# Substitutions in a minibinder against a Prevotellaceae ImmA/IrrE family metallo-endopeptidase

The binder covered two adjoining surfaces of its target, an ImmA/IrrE family metallo-endopeptidase from Prevotellaceae. The second helix of the 66-residue minibinder lay across a helical face of basic, nonpolar and acidic side chains, while its C-terminal tail followed the edge of a target strand. All structures and outcomes described here were computed, and none was tested experimentally.

Target sequence: MTEQEIYIDRYDWTVHVMYDVHAKDAMKIRRHLRDLGCSGIPLEDACNLVLEGEANKGITYSNVDVRKSVVVIGWTTSKAECMNSLSHEMLHVVQHISEQFLINMYGEEACYLLGGLVQACYRRKG

Starting binder sequence: MIEDMNPEQLAKYEAMMADLEANFEAKAKKMGIESPEDKKEFLQDLVLAMAQLALGRVPENFKFSV

Backbone model:
Amino acid sequence: MTEQEIYIDRYDWTVHVMYDVHAKDAMKIRRHLRDLGCSGIPLEDACNLVLEGEANKGITYSNVDVRKSVVVIGWTTSKAECMNSLSHEMLHVVQHISEQFLINMYGEEACYLLGGLVQACYRRKG
Amino acid sequence: MIEDMNPEQLAKYEAMMADLEANFEAKAKKMGIESPEDKKEFLQDLVLAMAQLALGRVPENFKFSV
């Protein structure tokens, strides 16, 4: 498992990303989600979705009050599959930020935000 | 939380707790959770989720996407 923290200055938003997550990483994921304020049913749902699958599972969980997201990307069998999952979850991050800051998802601001996030992820995993 | 439950919710919670007690070690083993401290944390997570299920409550301040 590899981890990264991405700070988005424009929105004062922090994204904590966990890559290549396996079932053995369960307690680390739970601790990160609890630190975000996730507990109970949402915590169990998030963990079950990621840890009960064999591959290609991801989640994005955001606390809008503290402007922080936790992203989990399950293990993958290829770089292409990893980029697919990573891009998918970063779009969810953009959606969560956009709902808080009323960003037009059909406009260029959302496109640049997504591109910046994916670029940061690729520099870590690329 | 338990103190907020009506009798029907409490019965549901108690049934889920009995099921958890019977299955906890198998569930922890499946997740690779072995140490006593990790098991304690995991059990606490599950108990809270069961209380919320019995009450029909979900926190609202979070966004969750898959």

Each step modified the best design so far, and substitutions were carried forward only where stated.

## 1. Lys63Arg

In the binder's tail, Lys63 paired its backbone with target Ser62, touched target Val64 and His96, and formed a salt bridge with target Glu99. Arginine scored about the same. It kept all but the Val64 contact, suggesting that either positive side chain served.

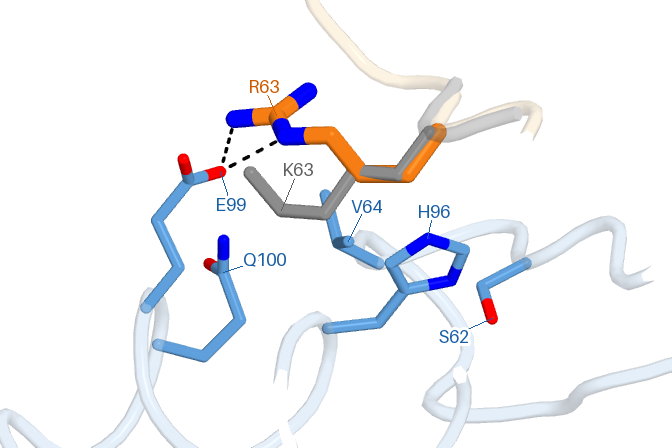
Lys63Arg, with the old side chain gray, the new one orange, and target residues, including Ser62, His96 and Glu99, blue. Dashes in these pictures mark polar contacts in a single prediction; the text follows the consensus of the predictions, so the two can differ.

## 2. Ser65His

Binder Ser65, also in the tail, paired with the target's Thr60 backbone, touched its His92 and hydrogen-bonded to its His96. Histidine was favored by the calculation and carried forward. It preserved these interactions and also packed against His96, which may explain the gain.

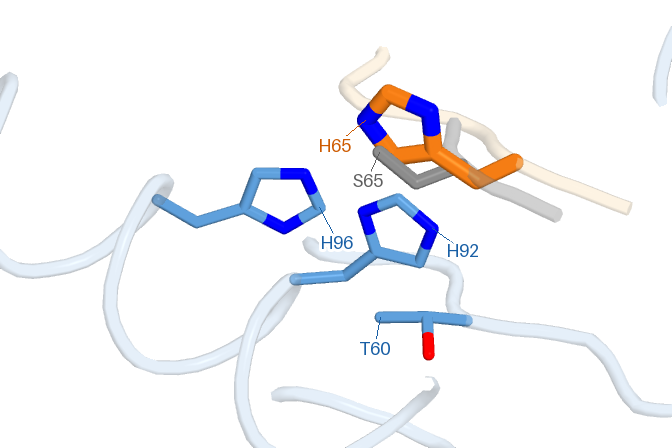
Ser65His beside target Thr60, His92 and His96.

## 3. Leu46Phe and Pro59Thr

Leu46, in the binder's second helix, rested against target Glu44, while binder loop residue Pro59 grazed target Pro42. The pair scored far below the best design so far. The binder could not be placed reliably, leaving no contacts to explain the result.

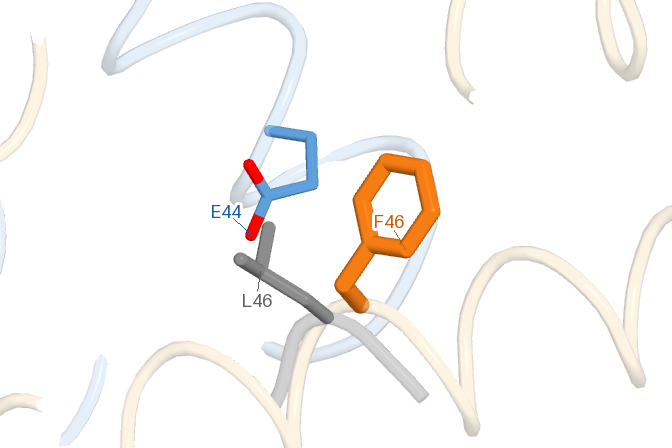
Leu46Phe near target Glu44.

## 4. Leu46Phe and Leu53Ile

Binder Leu46 and Leu53, two helical turns apart, touched target Glu44 and Ile41, respectively. Replacing both was strongly disfavored. Again the binder's placement was uncertain. Suspicion fell on the bulky phenylalanine shared with step 3, although it was not tested alone.

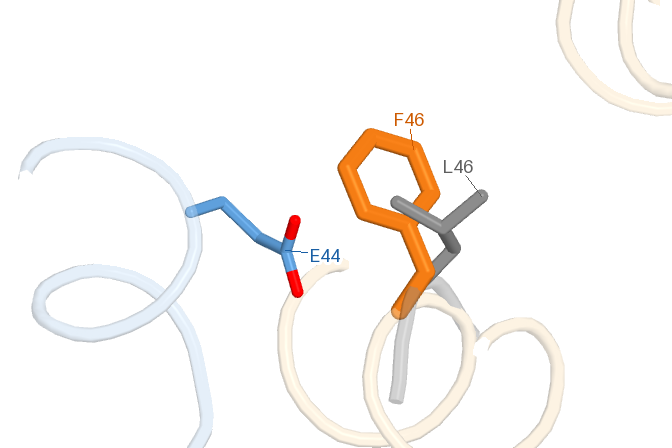
Leu46Phe near target Glu44, with the variant laid onto the earlier design's pose.

## 5. Leu46Lys

Lysine replaced binder Leu46, which lay against the acidic target Glu44. The variant was a poorer predicted binder. Lys46 did form a salt bridge with Glu44, but this apparently did not repay the loss of leucine's nonpolar packing.

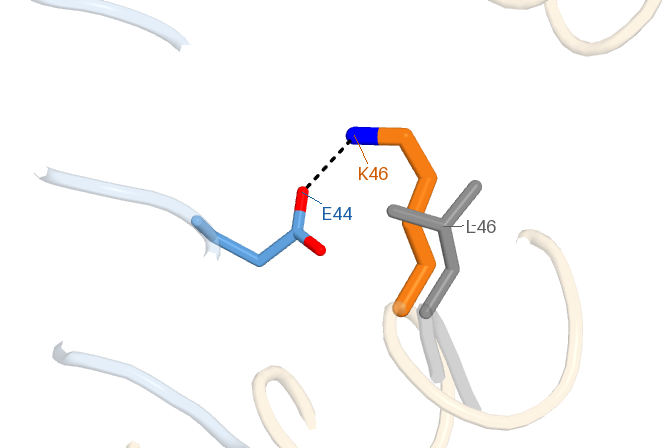
Leu46Lys beside target Glu44.

## 6. Gly32Ile and Leu53Ala

Gly32, in the loop between the binder's helices, had no consistent target contact, whereas binder Leu53 leaned on target Ile41. Together the substitutions were expected to hurt considerably. The binder shifted, its Ile32 only brushing target Lys24 and its Ala53 scarcely reaching Ile41. Lost packing, a stiffer loop or both could have been responsible.

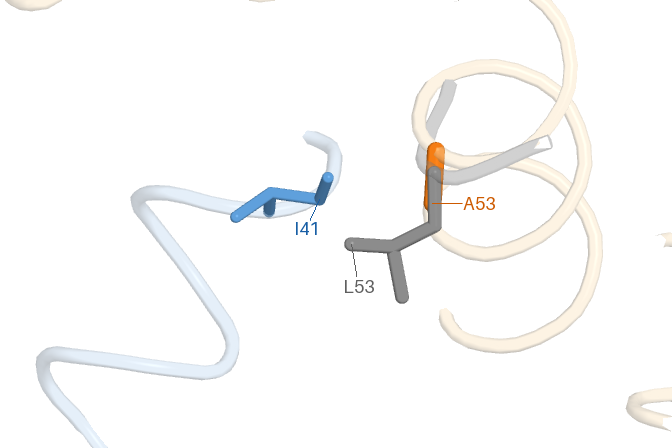
Leu53Ala near target Ile41.

## 7. Asp45Tyr

In the second helix, binder Asp45 formed salt bridges with target Arg30 and Arg34, touched target Leu43 and sat near the like-charged target Glu44. Tyrosine was predicted to weaken binding greatly. No dependable arrangement of the complex emerged, suggesting that the small acidic side chain had anchored the helix.

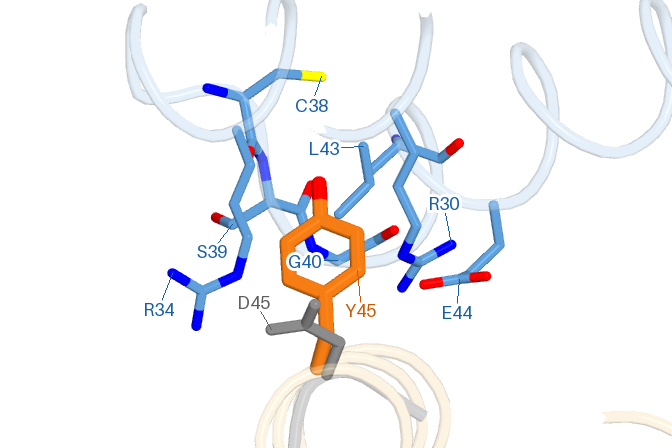
Asp45Tyr laid onto the earlier design's pose, near target Arg30, Arg34, Leu43 and Glu44.

## 8. Leu53Arg

Binder Leu53, late in the second helix, contacted only target Ile41. Arginine gave a better predicted binder and was retained. It still packed against Ile41 and added salt bridges to target Glu44 and Asp45. Its hydrocarbon stem and charged tip probably suited this boundary between nonpolar and acidic surface.

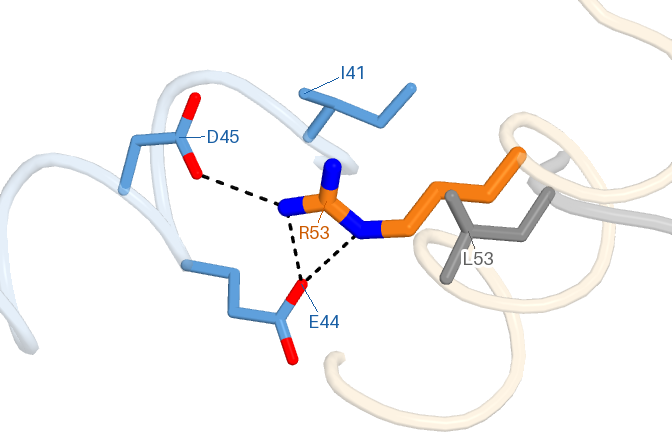
Leu53Arg with target Ile41, Glu44 and Asp45.

## 9. Lys30Ile and Gly32Met

Lys30, in the binder's first helix, touched target Leu51, and binder Gly32 now skimmed target Met27. The calculation strongly disfavored the pair. Ile30 kept the Leu51 contact and Met32 reached target Lys24, so the contacts offered little explanation. As in step 6, the loop may have needed glycine's flexibility.

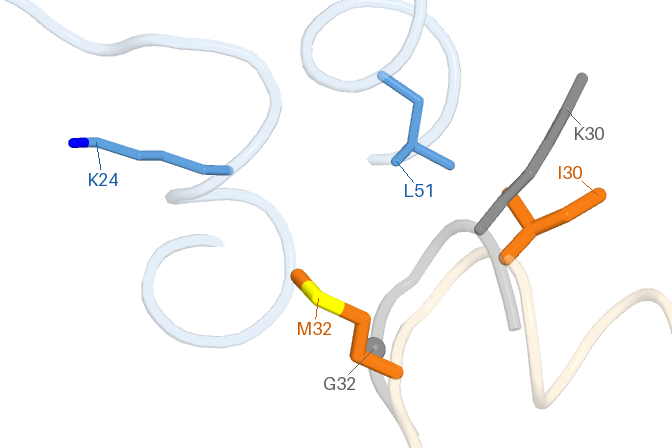
Lys30Ile and Gly32Met with target Lys24 and Leu51.

## 10. Phe64Ile and His65Ser

In the tail, binder Phe64 lay among target Pro42, Asp45, Ala46, Ile59 and Tyr61, while binder His65 engaged target Thr60, His92 and His96. The variant scored below the best design so far. Ile64 lost target Asp45 and Ala46, and Ser65 hydrogen-bonded to His96 without packing against it. Either loss might have mattered.

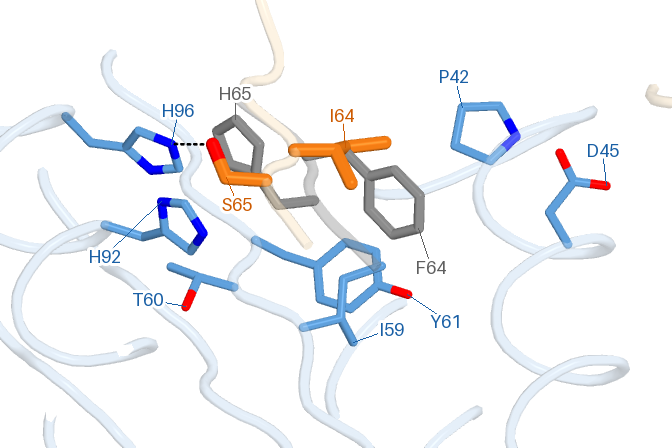
Phe64Ile and His65Ser with target Pro42, Ile59, Tyr61, His92 and His96.

## 11. Phe62Gln and Phe64Val

Both of these tail phenylalanines touched target Pro42 and Tyr61, with Phe64 also reaching target Asp45, Ala46 and Ile59. The substitutions were predicted to strengthen binding, and both were kept. Gln62 hydrogen-bonded to the backbone and side chain of target Ser39, the new valine held Pro42 and Tyr61, and binder Val66 gained target Asp45 and Ala46. The hydrogen bonds and repacked tail plausibly helped, though neither substitution was isolated.

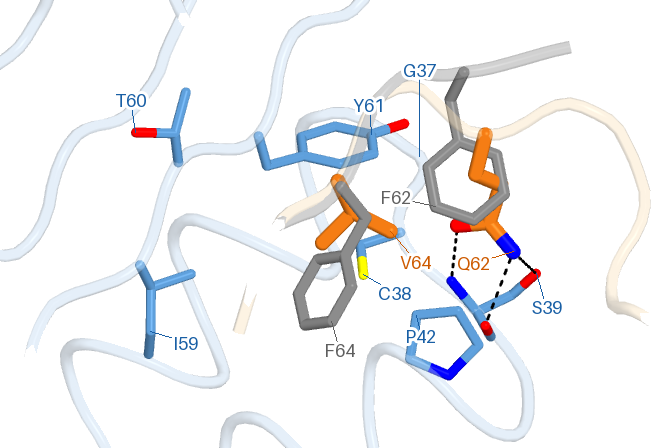
Phe62Gln and Phe64Val with target Ser39, Pro42, Ile59 and Tyr61.

## 12. Leu46Tyr and His65Asn

Binder Leu46 touched target Glu44, and binder His65 bonded to target Thr60 and His96 while resting on target His92. This combination was a much poorer predicted binder. Both new residues kept those contacts, leaving the cause unclear, although binder Ala49 and Pro59 lost target Ile41 and Pro42. An aromatic ring at position 46 may again have fitted badly.

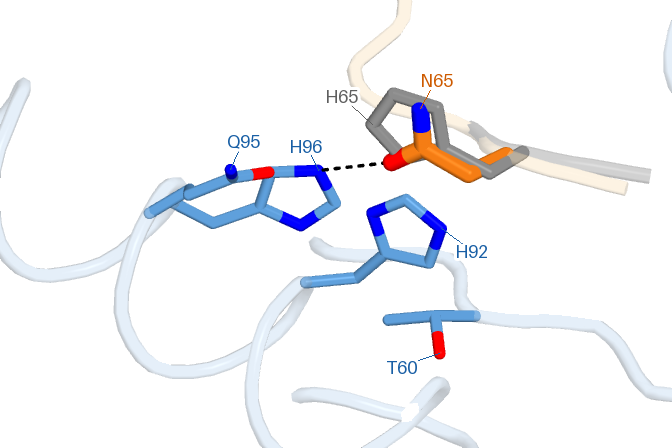
His65Asn with target Thr60, His92, Gln95 and His96.

## 13. His65Ser

Serine was restored in place of binder His65, which by now hydrogen-bonded to target His96 without packing against it. The calculation showed no clear preference, and histidine stayed. Serine made the same contacts with target Thr60, His92 and His96, so histidine's earlier advantage perhaps depended on the former tail arrangement.

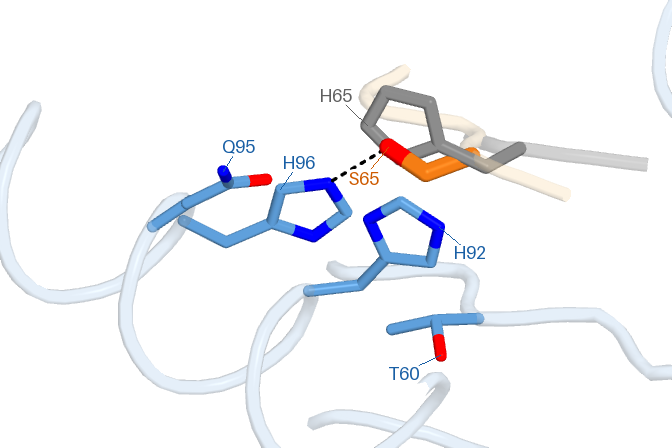
His65Ser with target Thr60, His92, Gln95 and His96.

## 14. Phe42Trp and Gln62Met

Phe42, in the binder's second helix, lay against target Arg30, and binder Gln62 hydrogen-bonded to target Ser39. The pair was expected to hurt substantially. Trp42 added target Cys47, while Met62 exchanged the hydrogen bonds for contact with target Pro42 and Tyr61. That exchange or tryptophan's bulk could have been costly.

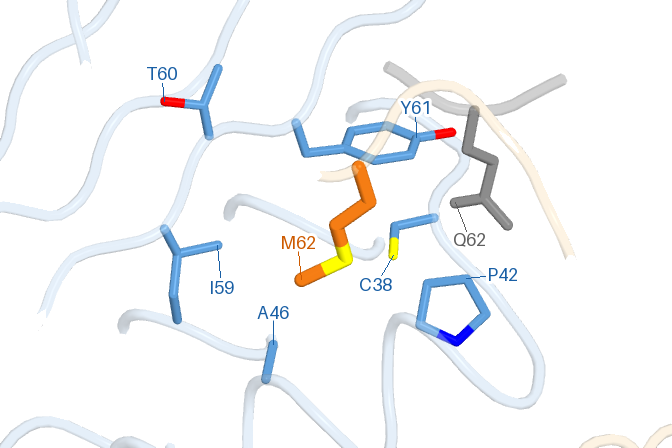
Gln62Met near target Pro42 and Tyr61, with the old binder laid onto the new pose.

## 15. Glu41Trp

From the second helix, binder Glu41 formed salt bridges with target Arg30, Arg31 and Arg34. Tryptophan left the prediction essentially unchanged and was not adopted. It lay against target Met27, Arg30 and Arg34, while binder Asp38 paired with Arg31, possibly offsetting the lost salt bridges.

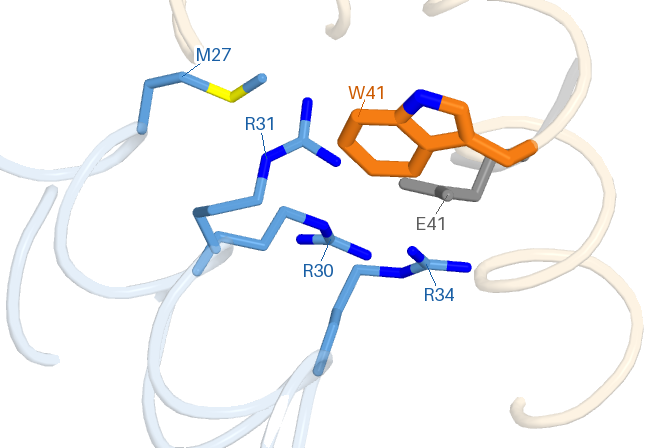
Glu41Trp with target Met27, Arg30, Arg31 and Arg34.

## 16. Gln62Thr

Threonine replaced binder Gln62, the hydrogen-bonding partner of target Ser39. The change was disfavored. Thr62 touched only target Pro42, and binder Lys63 lost its backbone pairing with target Ser62. Threonine was probably too short to reach Ser39.

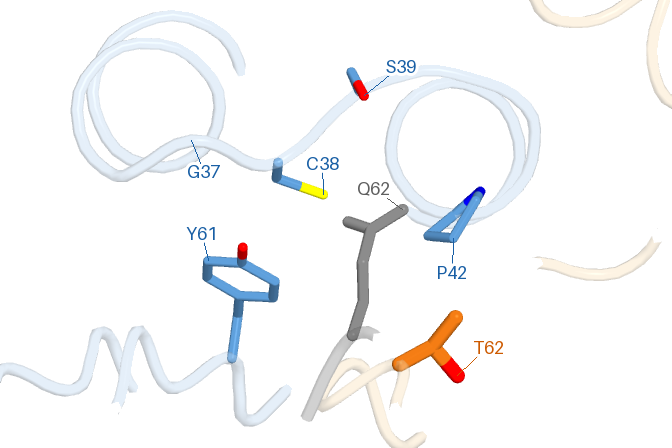
Gln62Thr with target Ser39, Pro42 and Tyr61.

## 17. Asp45Tyr

Binder Asp45, still paired with target Arg30 and Arg34, was replaced again, now alongside binder Arg53 and the revised tail. The variant scored far below the best design so far. Its placement was once more unreliable, implying that the newer contacts could not stand in for the aspartate.

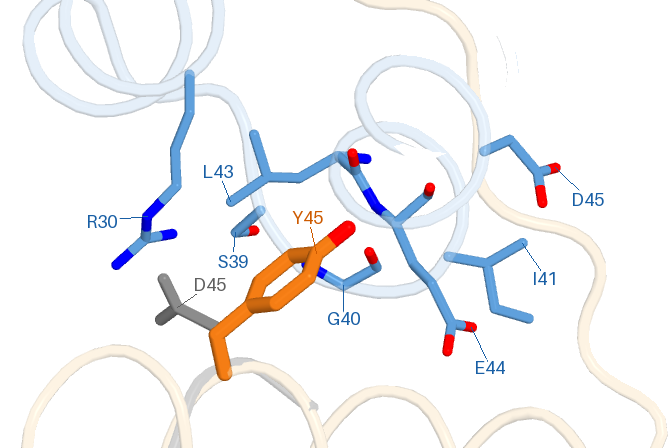
Asp45Tyr laid onto the earlier design's pose, near target Arg30, Leu43 and Glu44.

## 18. Gln52Ser and His65Tyr

Gln52, in the binder's second helix, hydrogen-bonded to the backbone of target Ile41, and binder His65 to target His96. The substitutions were predicted to weaken binding sharply. Both bonds disappeared, although the new residues still touched those partners, and binder Lys63 parted from target Ser62. These polar losses probably contributed, in unknown shares.

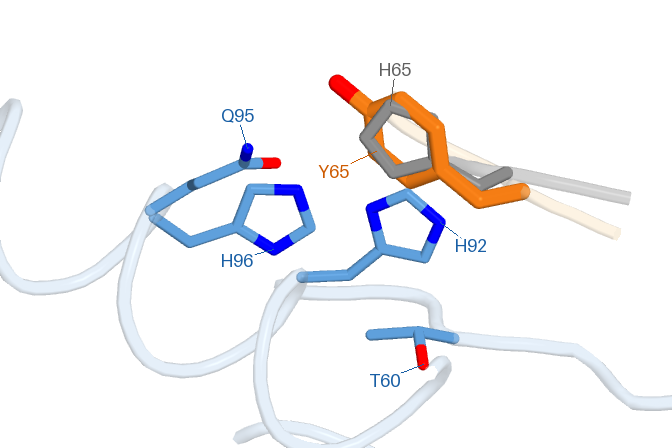
His65Tyr with target Thr60, His92, Gln95 and His96.

## 19. Val64Tyr

Binder Val64 sat against target Pro42 and Tyr61. Tyrosine made a poorer predicted binder. The larger ring gained no partners, and binder Pro59 lost contact with Pro42, hinting at crowding.

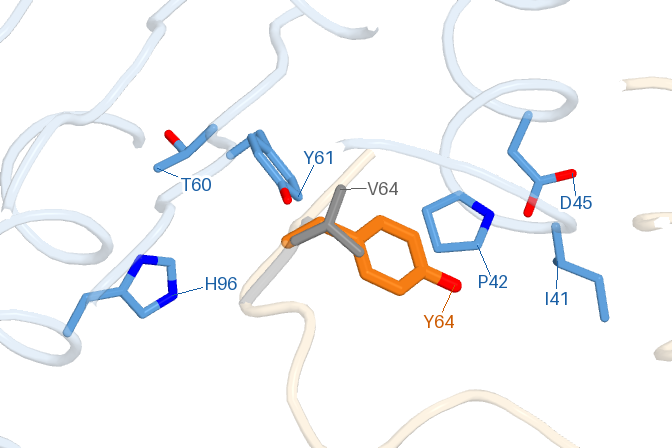
Val64Tyr with target Pro42, Asp45 and Tyr61.

## What the predictions favor

The best design overall came from step 11. It carried Leu53Arg, Phe62Gln, Phe64Val and Ser65His, scored far above the start and had a confidently predicted interface.

Final binder sequence: MIEDMNPEQLAKYEAMMADLEANFEAKAKKMGIESPEDKKEFLQDLVLAMAQRALGRVPENQKVHV

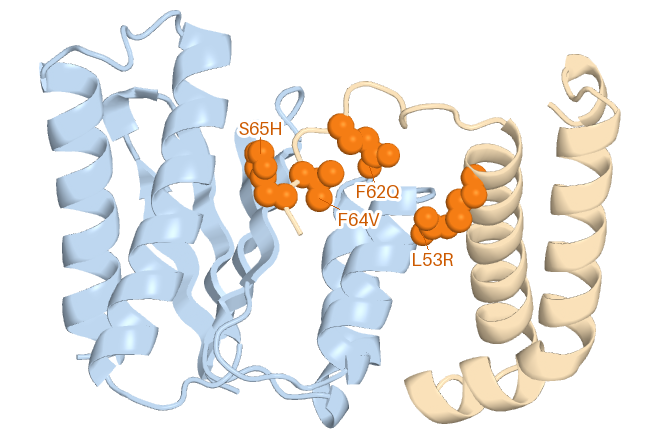
The final complex, with the target pale blue, the binder pale orange and side chains that differ from the start as orange spheres.

Along the binder's second helix, the predictions favor matching the target's charges: aspartate at 45 for target Arg30 and Arg34, and arginine at 53 to cover target Ile41 and reach the acidic residues beside it. Binder position 41 accepted glutamate or tryptophan, whereas 46 did best as leucine, even against a salt-bridging lysine.

In the tail, they favor backbone pairing with the target strand, glutamine at 62 to reach target Ser39, a positive residue at 63 for target Glu99, a compact valine at 64 alongside that glutamine, and histidine or serine at 65 to hydrogen-bond with target His96.

They argue against tyrosine at binder positions 45 and 64 and threonine at 62. Aromatic residues at 46 and replacement of binder Gly32 or Gln52 also appear best avoided, although that evidence came only from paired substitutions.